# Fitting a minibinder to a ribosome recycling factor domain

Target sequence: MNNGESILINIPPLTQERRIELVKLAKSEAENAKVSVRNSRKDANNEIRKSEFSEDIRANYELDIQEITDKYVKKIDSIFSSKEAEILKV

Starting binder, 68 residues: MNILAKLKRAKLDLLKAALQFLLRLNALDDDDDDDDDEAAAERAAQEAELRREIDELEREIEEEEEEE

Computed backbone of the complex, before any changes:
Amino acid sequence: MNNGESILINIPPLTQERRIELVKLAKSEAENAKVSVRNSRKDANNEIRKSEFSEDIRANYELDIQEITDKYVKKIDSIFSSKEAEILKV
Amino acid sequence: MNILAKLKRAKLDLLKAALQFLLRLNALDDDDDDDDDEAAAERAAQEAELRREIDELEREIEEEEEEE
């Protein structure tokens, strides 16, 4: 007999609490994804620096890796911002 | 000289990280997707694009590691 009352109308805090939880989860996933992307870039750049390719070839590969990194970091941010707005928006 | 394959594997890791992120976000809203058809369609299109890019890159890596 825990509060089987007819006034279970006080649920708004549960709804708000769920929305805050979802935003925190989405943010955590976005941060994890960005960390993974930055680590992959770091590893790729290390391999390029170890290579015996010419400076022109290494610069092209570094630009390619940087461009892809920027693309997916932006994509992660955009997806998170859209999700955050969706969760918080009416 | 396998640096091209290593670079493409790094790109693959980036793509897989983005896909995992998208899938986890979709799982958060899976019960609520019925409320917003446009958002669901956009997520499905993003997922399909990422999966296609991953599949293509995996084939490119396979070709470079198999070629002489």
């Amino acid at each position: 007999m825990n509060n089987g009352e007819s006034i279970l109308i006080n649920i708004p805090p549960l709804t708000q609490e769920r929305r805050i939880e979802l935003v925190k989860l989405a943010k955590s996933e976005a941060e994890n994804a960005k960390v993974s992307v930055r680590n992959s870039r770091k590893d790729a750049n290390n391999e390029i620096r170890k290579s015996e390719f010419s400076e022109d070839i290494r610069a092209n590969y570094e630009l390619d890796i940087q461009e892809i990194t920027d693309k997916y970091v932006k994509k992660i941010d955009s997806i998170f911002s859209s999700k955050e707005a969706e969760i918080l928006k009416v | 000289m396998n640096i091209l394959a290593k670079l493409k594997r790094a790109k693959l890791d980036l793509l897989k990280a983005a896909l995992q992120f998208l899938l986890r976000l979709n799982a958060l809203d899976d019960d609520d997707d019925d409320d917003d058809d446009e958002a669901a369609a956009e997520r499905a299109a993003q997922e399909a694009e990422l999966r296609r890019e991953i599949d293509e890159l995996e084939r490119e890596i396979e070709e470079e590691e198999e070629e002489e």

The target was a ribosome recycling factor domain-containing protein from a Flavobacteriaceae bacterium. The site was a long, mostly helical face, running from F53 and Y61 at one end, past V37, I68 and Y72, to I79 and K83 at the other. The binder laid its first helix along this face, followed by an acidic loop and a second helix that made mainly polar contacts.

All structures and outcomes here came from computer prediction, and none was measured. Each round was built on and compared with the working design, the best so far.

## The start and middle of the first helix

Round 1 changed K to R at position 6, where lysine lay against the target's E47 and formed a salt bridge with it. Predicted binding was about the same, and lysine stayed. Arginine kept the salt bridge, as suited another long, positive side chain.

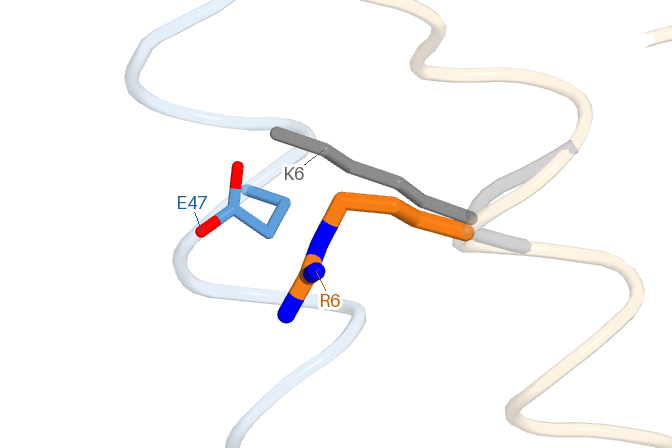
K to R at position 6 beside target E47, with the old side chain in gray, the new one in orange and target residues in blue. The close-ups each come from a single predicted structure, whose polar contacts are dashed; the text goes by what most predictions agree on, which may be fewer bonds.

Round 2 changed L to M at position 14, in the middle of the first helix, where leucine touched target V37, S40 and I68. Predicted binding became far stronger, and this variant became the working design. Methionine kept those neighbors and also reached R41, T69 and Y72, although the binder's K11 lost a salt bridge to target D64. The longer, unbranched side chain probably fitted further between the target's helices.

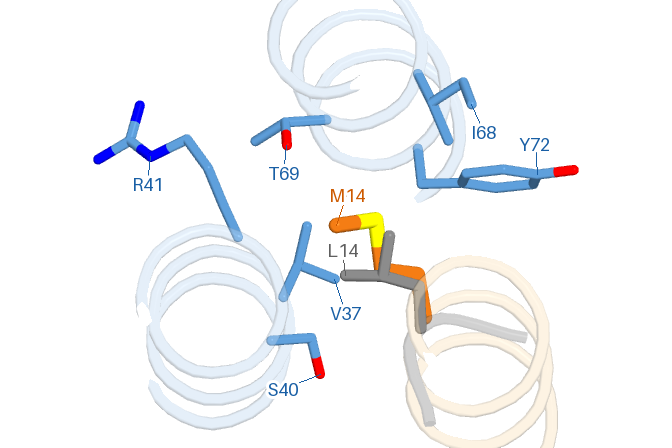
L to M at position 14, with target V37, S40, R41, I68, T69 and Y72.

## The acidic loop and its flanks

Round 3 combined D to S at position 33 with R to K at position 43. The loop aspartate had no lasting target contact, while the second-helix arginine paired with target E86 near the like-charged K83. The result was expected to be a comparable binder and was set aside. S33 found no partner, and K43 lost the salt bridge while remaining near K83, which suggested that the bridge mattered little.

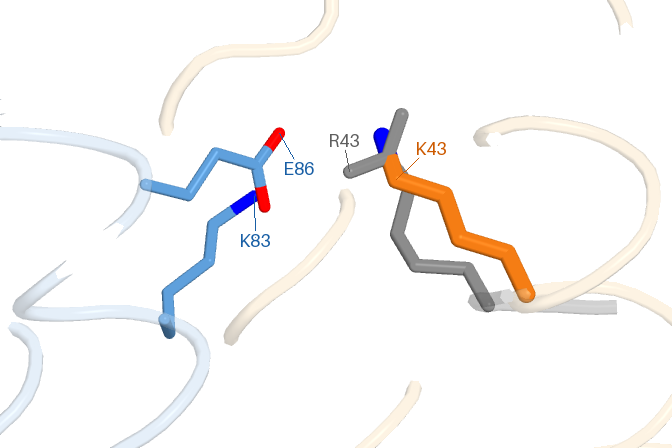
R to K at position 43, with target K83 and E86.

Round 4 changed that same unengaged loop residue alone, D to N at position 33. Predicted binding hardly moved, so aspartate remained. Asparagine also stayed clear of the target, and the charge here seemed unimportant.

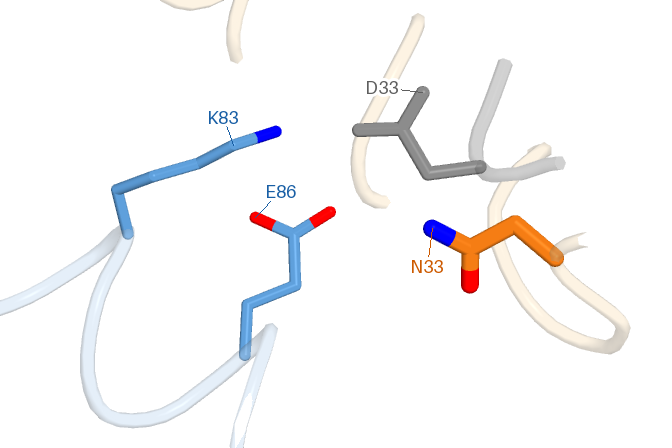
D to N at position 33, with target K83 and E86.

Round 5 substituted D to Q at position 29, at the end of the first helix, where aspartate formed a salt bridge with target K83. This left predicted binding similar and the working design unchanged. Glutamine rested against K83 and hydrogen-bonded to it, apparently an adequate replacement for the charge pair.

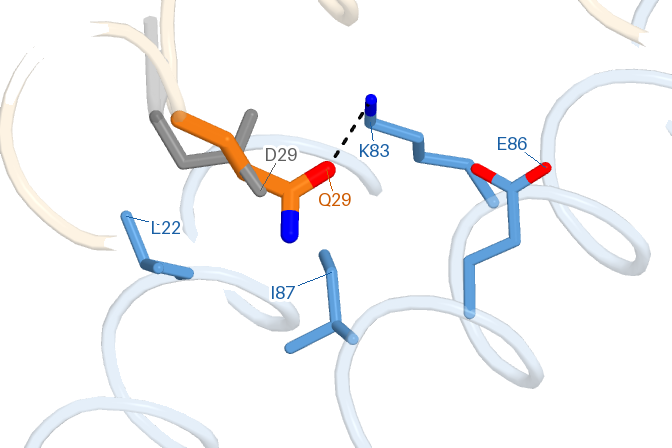
D to Q at position 29, with target L22, K83, E86 and I87.

Round 6 paired L to F at position 28 with I to V at position 54. L28 touched target L22, L25 and A26, while I54, in the second helix, had no persistent contact. Predicted binding was again level, and neither was kept. Phenylalanine exchanged L22 for K83, perhaps an even trade, and valine remained off the interface.

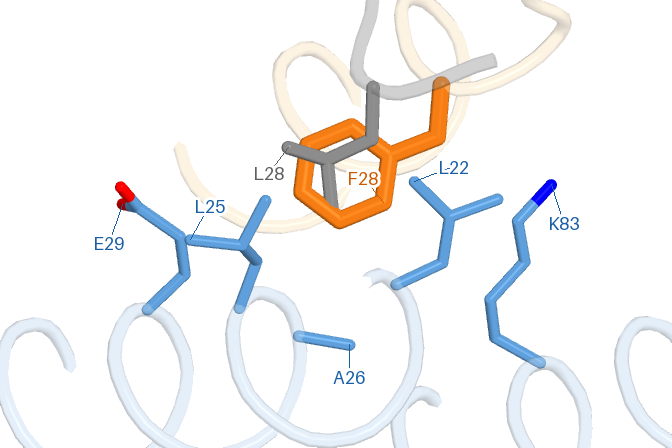
L to F at position 28, with target L22, L25, A26, E29 and K83.

## The central groove and its neighbors

Round 7 changed M to W at position 14 and L to E at position 50. Methionine sat among target V37, S40, R41, I68, T69 and Y72, and the second-helix leucine leaned on target K75. The variant was expected to be a far weaker binder and was discarded. No reliable bound arrangement emerged, so there were no new contacts to read. Tryptophan may have been too bulky for the groove, but the glutamate could also have contributed.

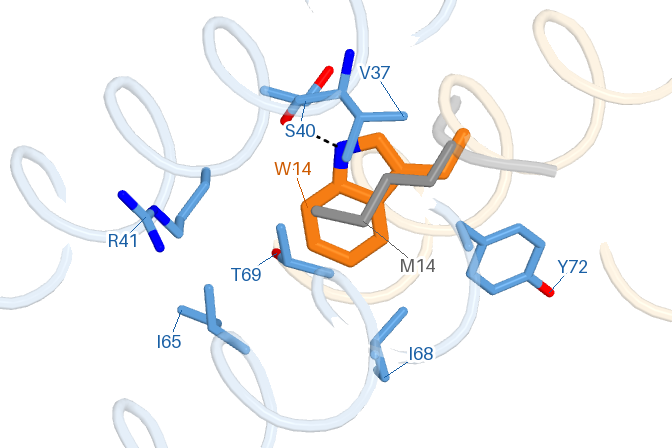
M to W at position 14, with target V37, S40, R41, I65, I68, T69 and Y72.

Round 8 made F to I at position 21 and D to Y at position 31. F21, further along the first helix, covered target E29, A30, A33, I76, I79 and F80, whereas D31 in the loop had no regular partner. Little changed in predicted binding, and the pair was dropped. Isoleucine lost F80, and tyrosine only grazed target R18. The binder's L25 picked up E29 and F80, possibly compensating for the smaller residue.

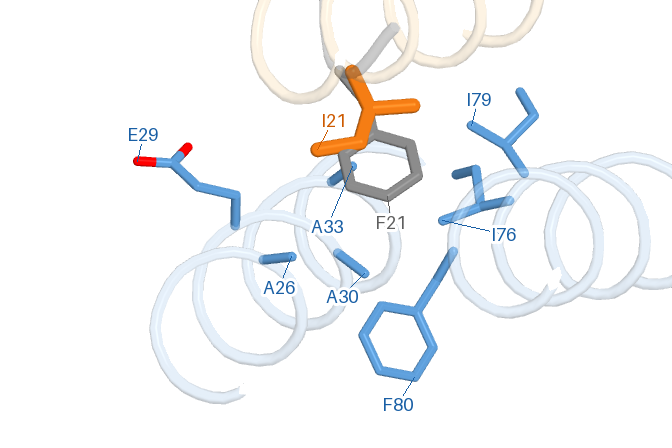
F to I at position 21, with target A26, E29, A30, A33, I76, I79 and F80.

Round 9 changed K to D at position 11, a helical turn before M14, where lysine now touched only target I68. Predicted binding was stronger, and D11 joined the working design. Aspartate retained I68, formed a salt bridge with K71, and both touched and hydrogen-bonded to Y72. A short acid probably suited the nearby positive K71 better than lysine had. The start of the helix also rearranged its contacts, with the binder's K6 leaving target E47 for F53 and Y61.

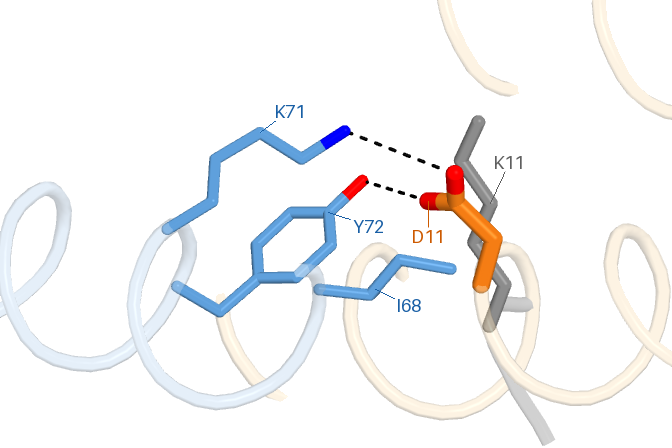
K to D at position 11, with target I68, K71 and Y72.

Round 10 combined F to N at position 21 with R to K at position 24. Phenylalanine covered the broad patch from target E29 to F80, and arginine lay against E29. The variant was expected to bind about as well and was not adopted. Asparagine touched only A33, while lysine formed a salt bridge with E29. That bridge and added packing by the binder's L22, L25 and L50 may have offset the missing ring.

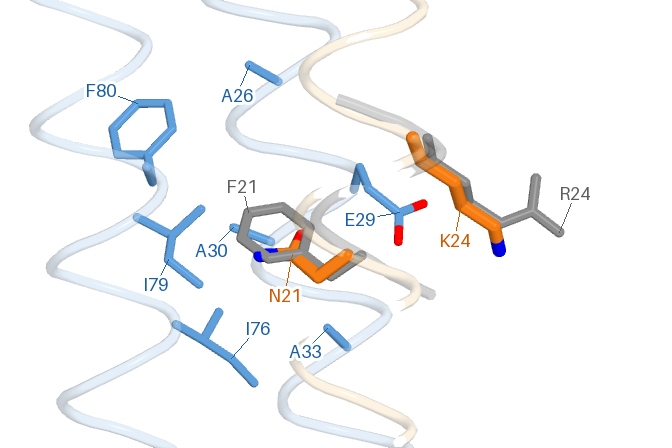
F to N at position 21 and R to K at position 24, with target A26, E29, A30, A33, I76, I79 and F80.

## The binder's N-terminal end

Round 11 changed L to K at position 7, where leucine nestled against target Y61, D64, I65 and I68. Predicted binding held steady, and leucine was retained. Lysine gave up I65 and I68 but formed a salt bridge with D64, seemingly balancing lost hydrophobic contact with a charge pair.

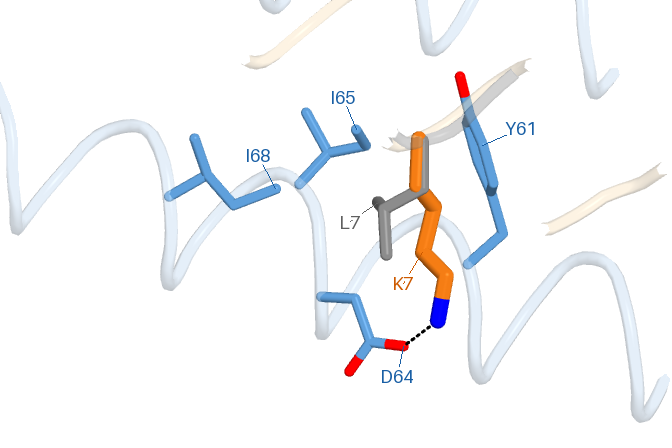
L to K at position 7, with target Y61, D64, I65 and I68.

Round 12 substituted M to L at position 1, the binder's tip, which rested on target F53. There was no appreciable change in predicted binding, so methionine stayed. Leucine merely brushed F53, suggesting that this contact contributed little.

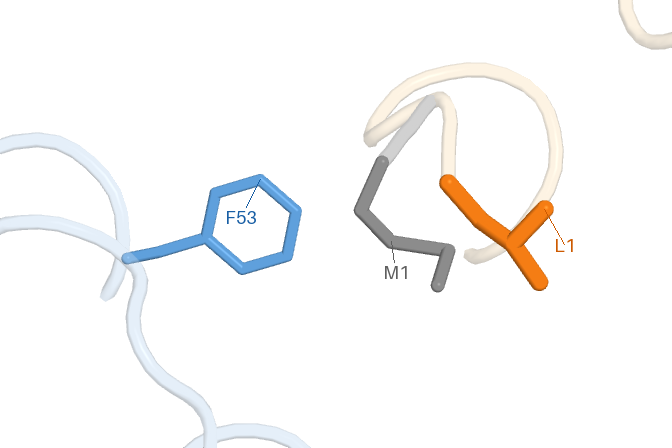
M to L at position 1, with target F53.

## Along both helices

Round 13 changed M to H at position 14 and L to Q at position 22. Methionine filled the central groove, while L22 only skimmed target I79. Predicted binding was weaker, and both substitutions were rejected. Histidine hydrogen-bonded to target T69 and the backbone of V37 but lost R41, and glutamine still skimmed I79. A rigid, polar ring may have suited the groove less than methionine did, although the two substitutions were not separated.

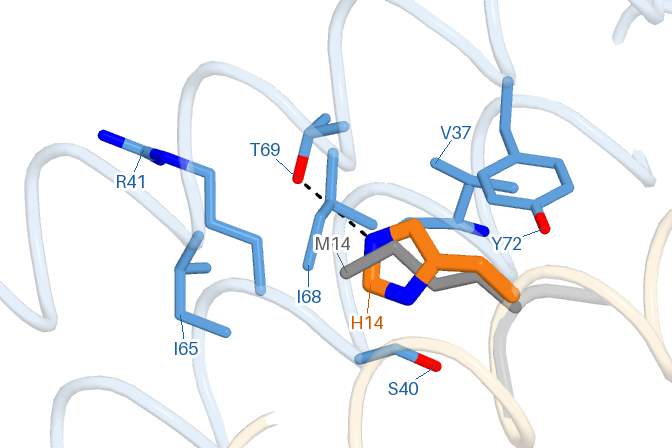
M to H at position 14, with target V37, S40, R41, I65, I68, T69 and Y72.

Round 14 changed E to D at position 53, in the second helix, where glutamate made slight contact with target K75. An equivalent binder was expected, and glutamate remained. The shorter acid lost that contact, while the binder's L50 settled against K75. The original contact was probably too marginal to matter.

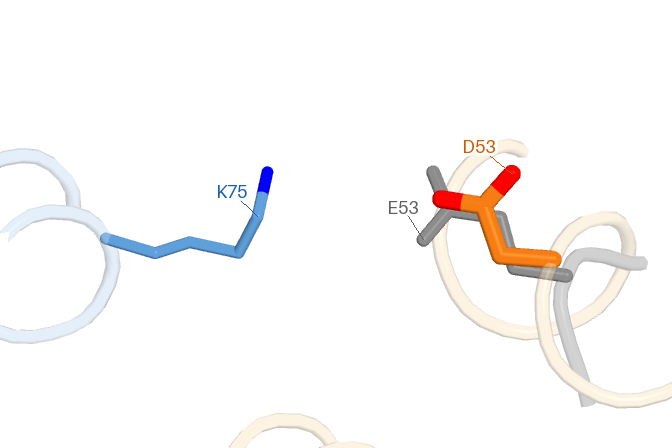
E to D at position 53, with target K75.

Round 15 made K to L at position 6 and D to W at position 11. K6 lay against target F53 and Y61, while D11 touched I68 and made polar bonds with K71 and Y72. The outcome was expected to be a weaker binder, so the working design stood. Leucine touched E47 and Y61, with a backbone hydrogen bond to the latter, but left F53. Tryptophan preserved the I68 and Y72 contacts without the K71 salt bridge. Losing that bridge was a plausible cause, though position 6 could have shared the blame.

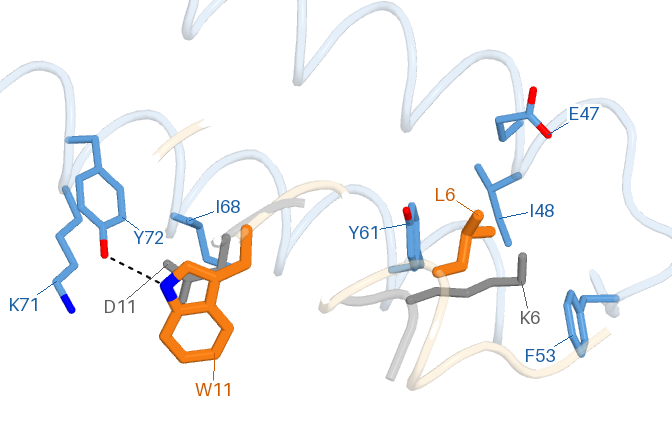
D to W at position 11 and K to L at position 6, with target E47, I48, F53, Y61, I68, K71 and Y72.

Round 16 combined K to R at position 6 with A to I at position 17. Lysine rested on target F53 and Y61, and the small alanine, a turn beyond M14, scarcely reached target A33, S36 and V37. Predicted binding grew stronger, and both substitutions were kept. Arginine held the same partners, isoleucine packed against the residues alanine had only approached, and the binder's N26 gained a hydrogen bond to target K83. Filling the gap at position 17 was the likelier explanation, since arginine alone had been neutral in round 1. That was a different background, however, and isoleucine was never tested alone.

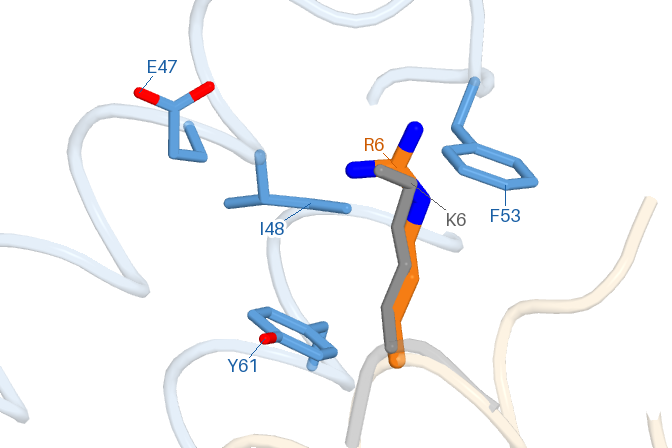
K to R at position 6, with target E47, I48, F53 and Y61.

## The assembled interface

The best design overall carried R6, D11, M14 and I17. Its modelled interface was confident, and it was expected to be a far stronger binder than the starting design.

Final binder: MNILARLKRADLDMLKIALQFLLRLNALDDDDDDDDDEAAAERAAQEAELRREIDELEREIEEEEEEE

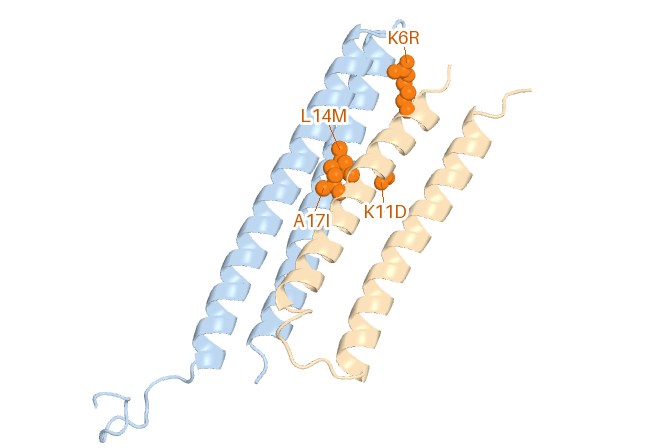
The whole final complex, with the target in pale blue, the binder in pale orange and the side chains that differ from the start as orange spheres.

## What the target wants

The predictions favored a closely fitted first helix, with the middle carrying the interface. They preferred a long, flexible hydrophobic side chain at position 14, between target V37 and Y72, and a short acid at position 11, beside target K71 and Y72. With less certainty, they favored a branched hydrophobic residue at position 17, against target A33, S36 and V37.

On either side, the binder's I3, R6 and L7 gathered around target Y61, and its F21, L25 and L28 covered the opposite end of the site. Positions 7, 21 and 28 tolerated other side chains when replacement contacts appeared. The substitutions tried in the loop and at binder positions 43, 53 and 54 offered no predicted gain.

The predictions argued against bulky or polar rings at position 14 and against exchanging the acid at position 11 for lysine or tryptophan, although each of those rings was tested alongside another substitution.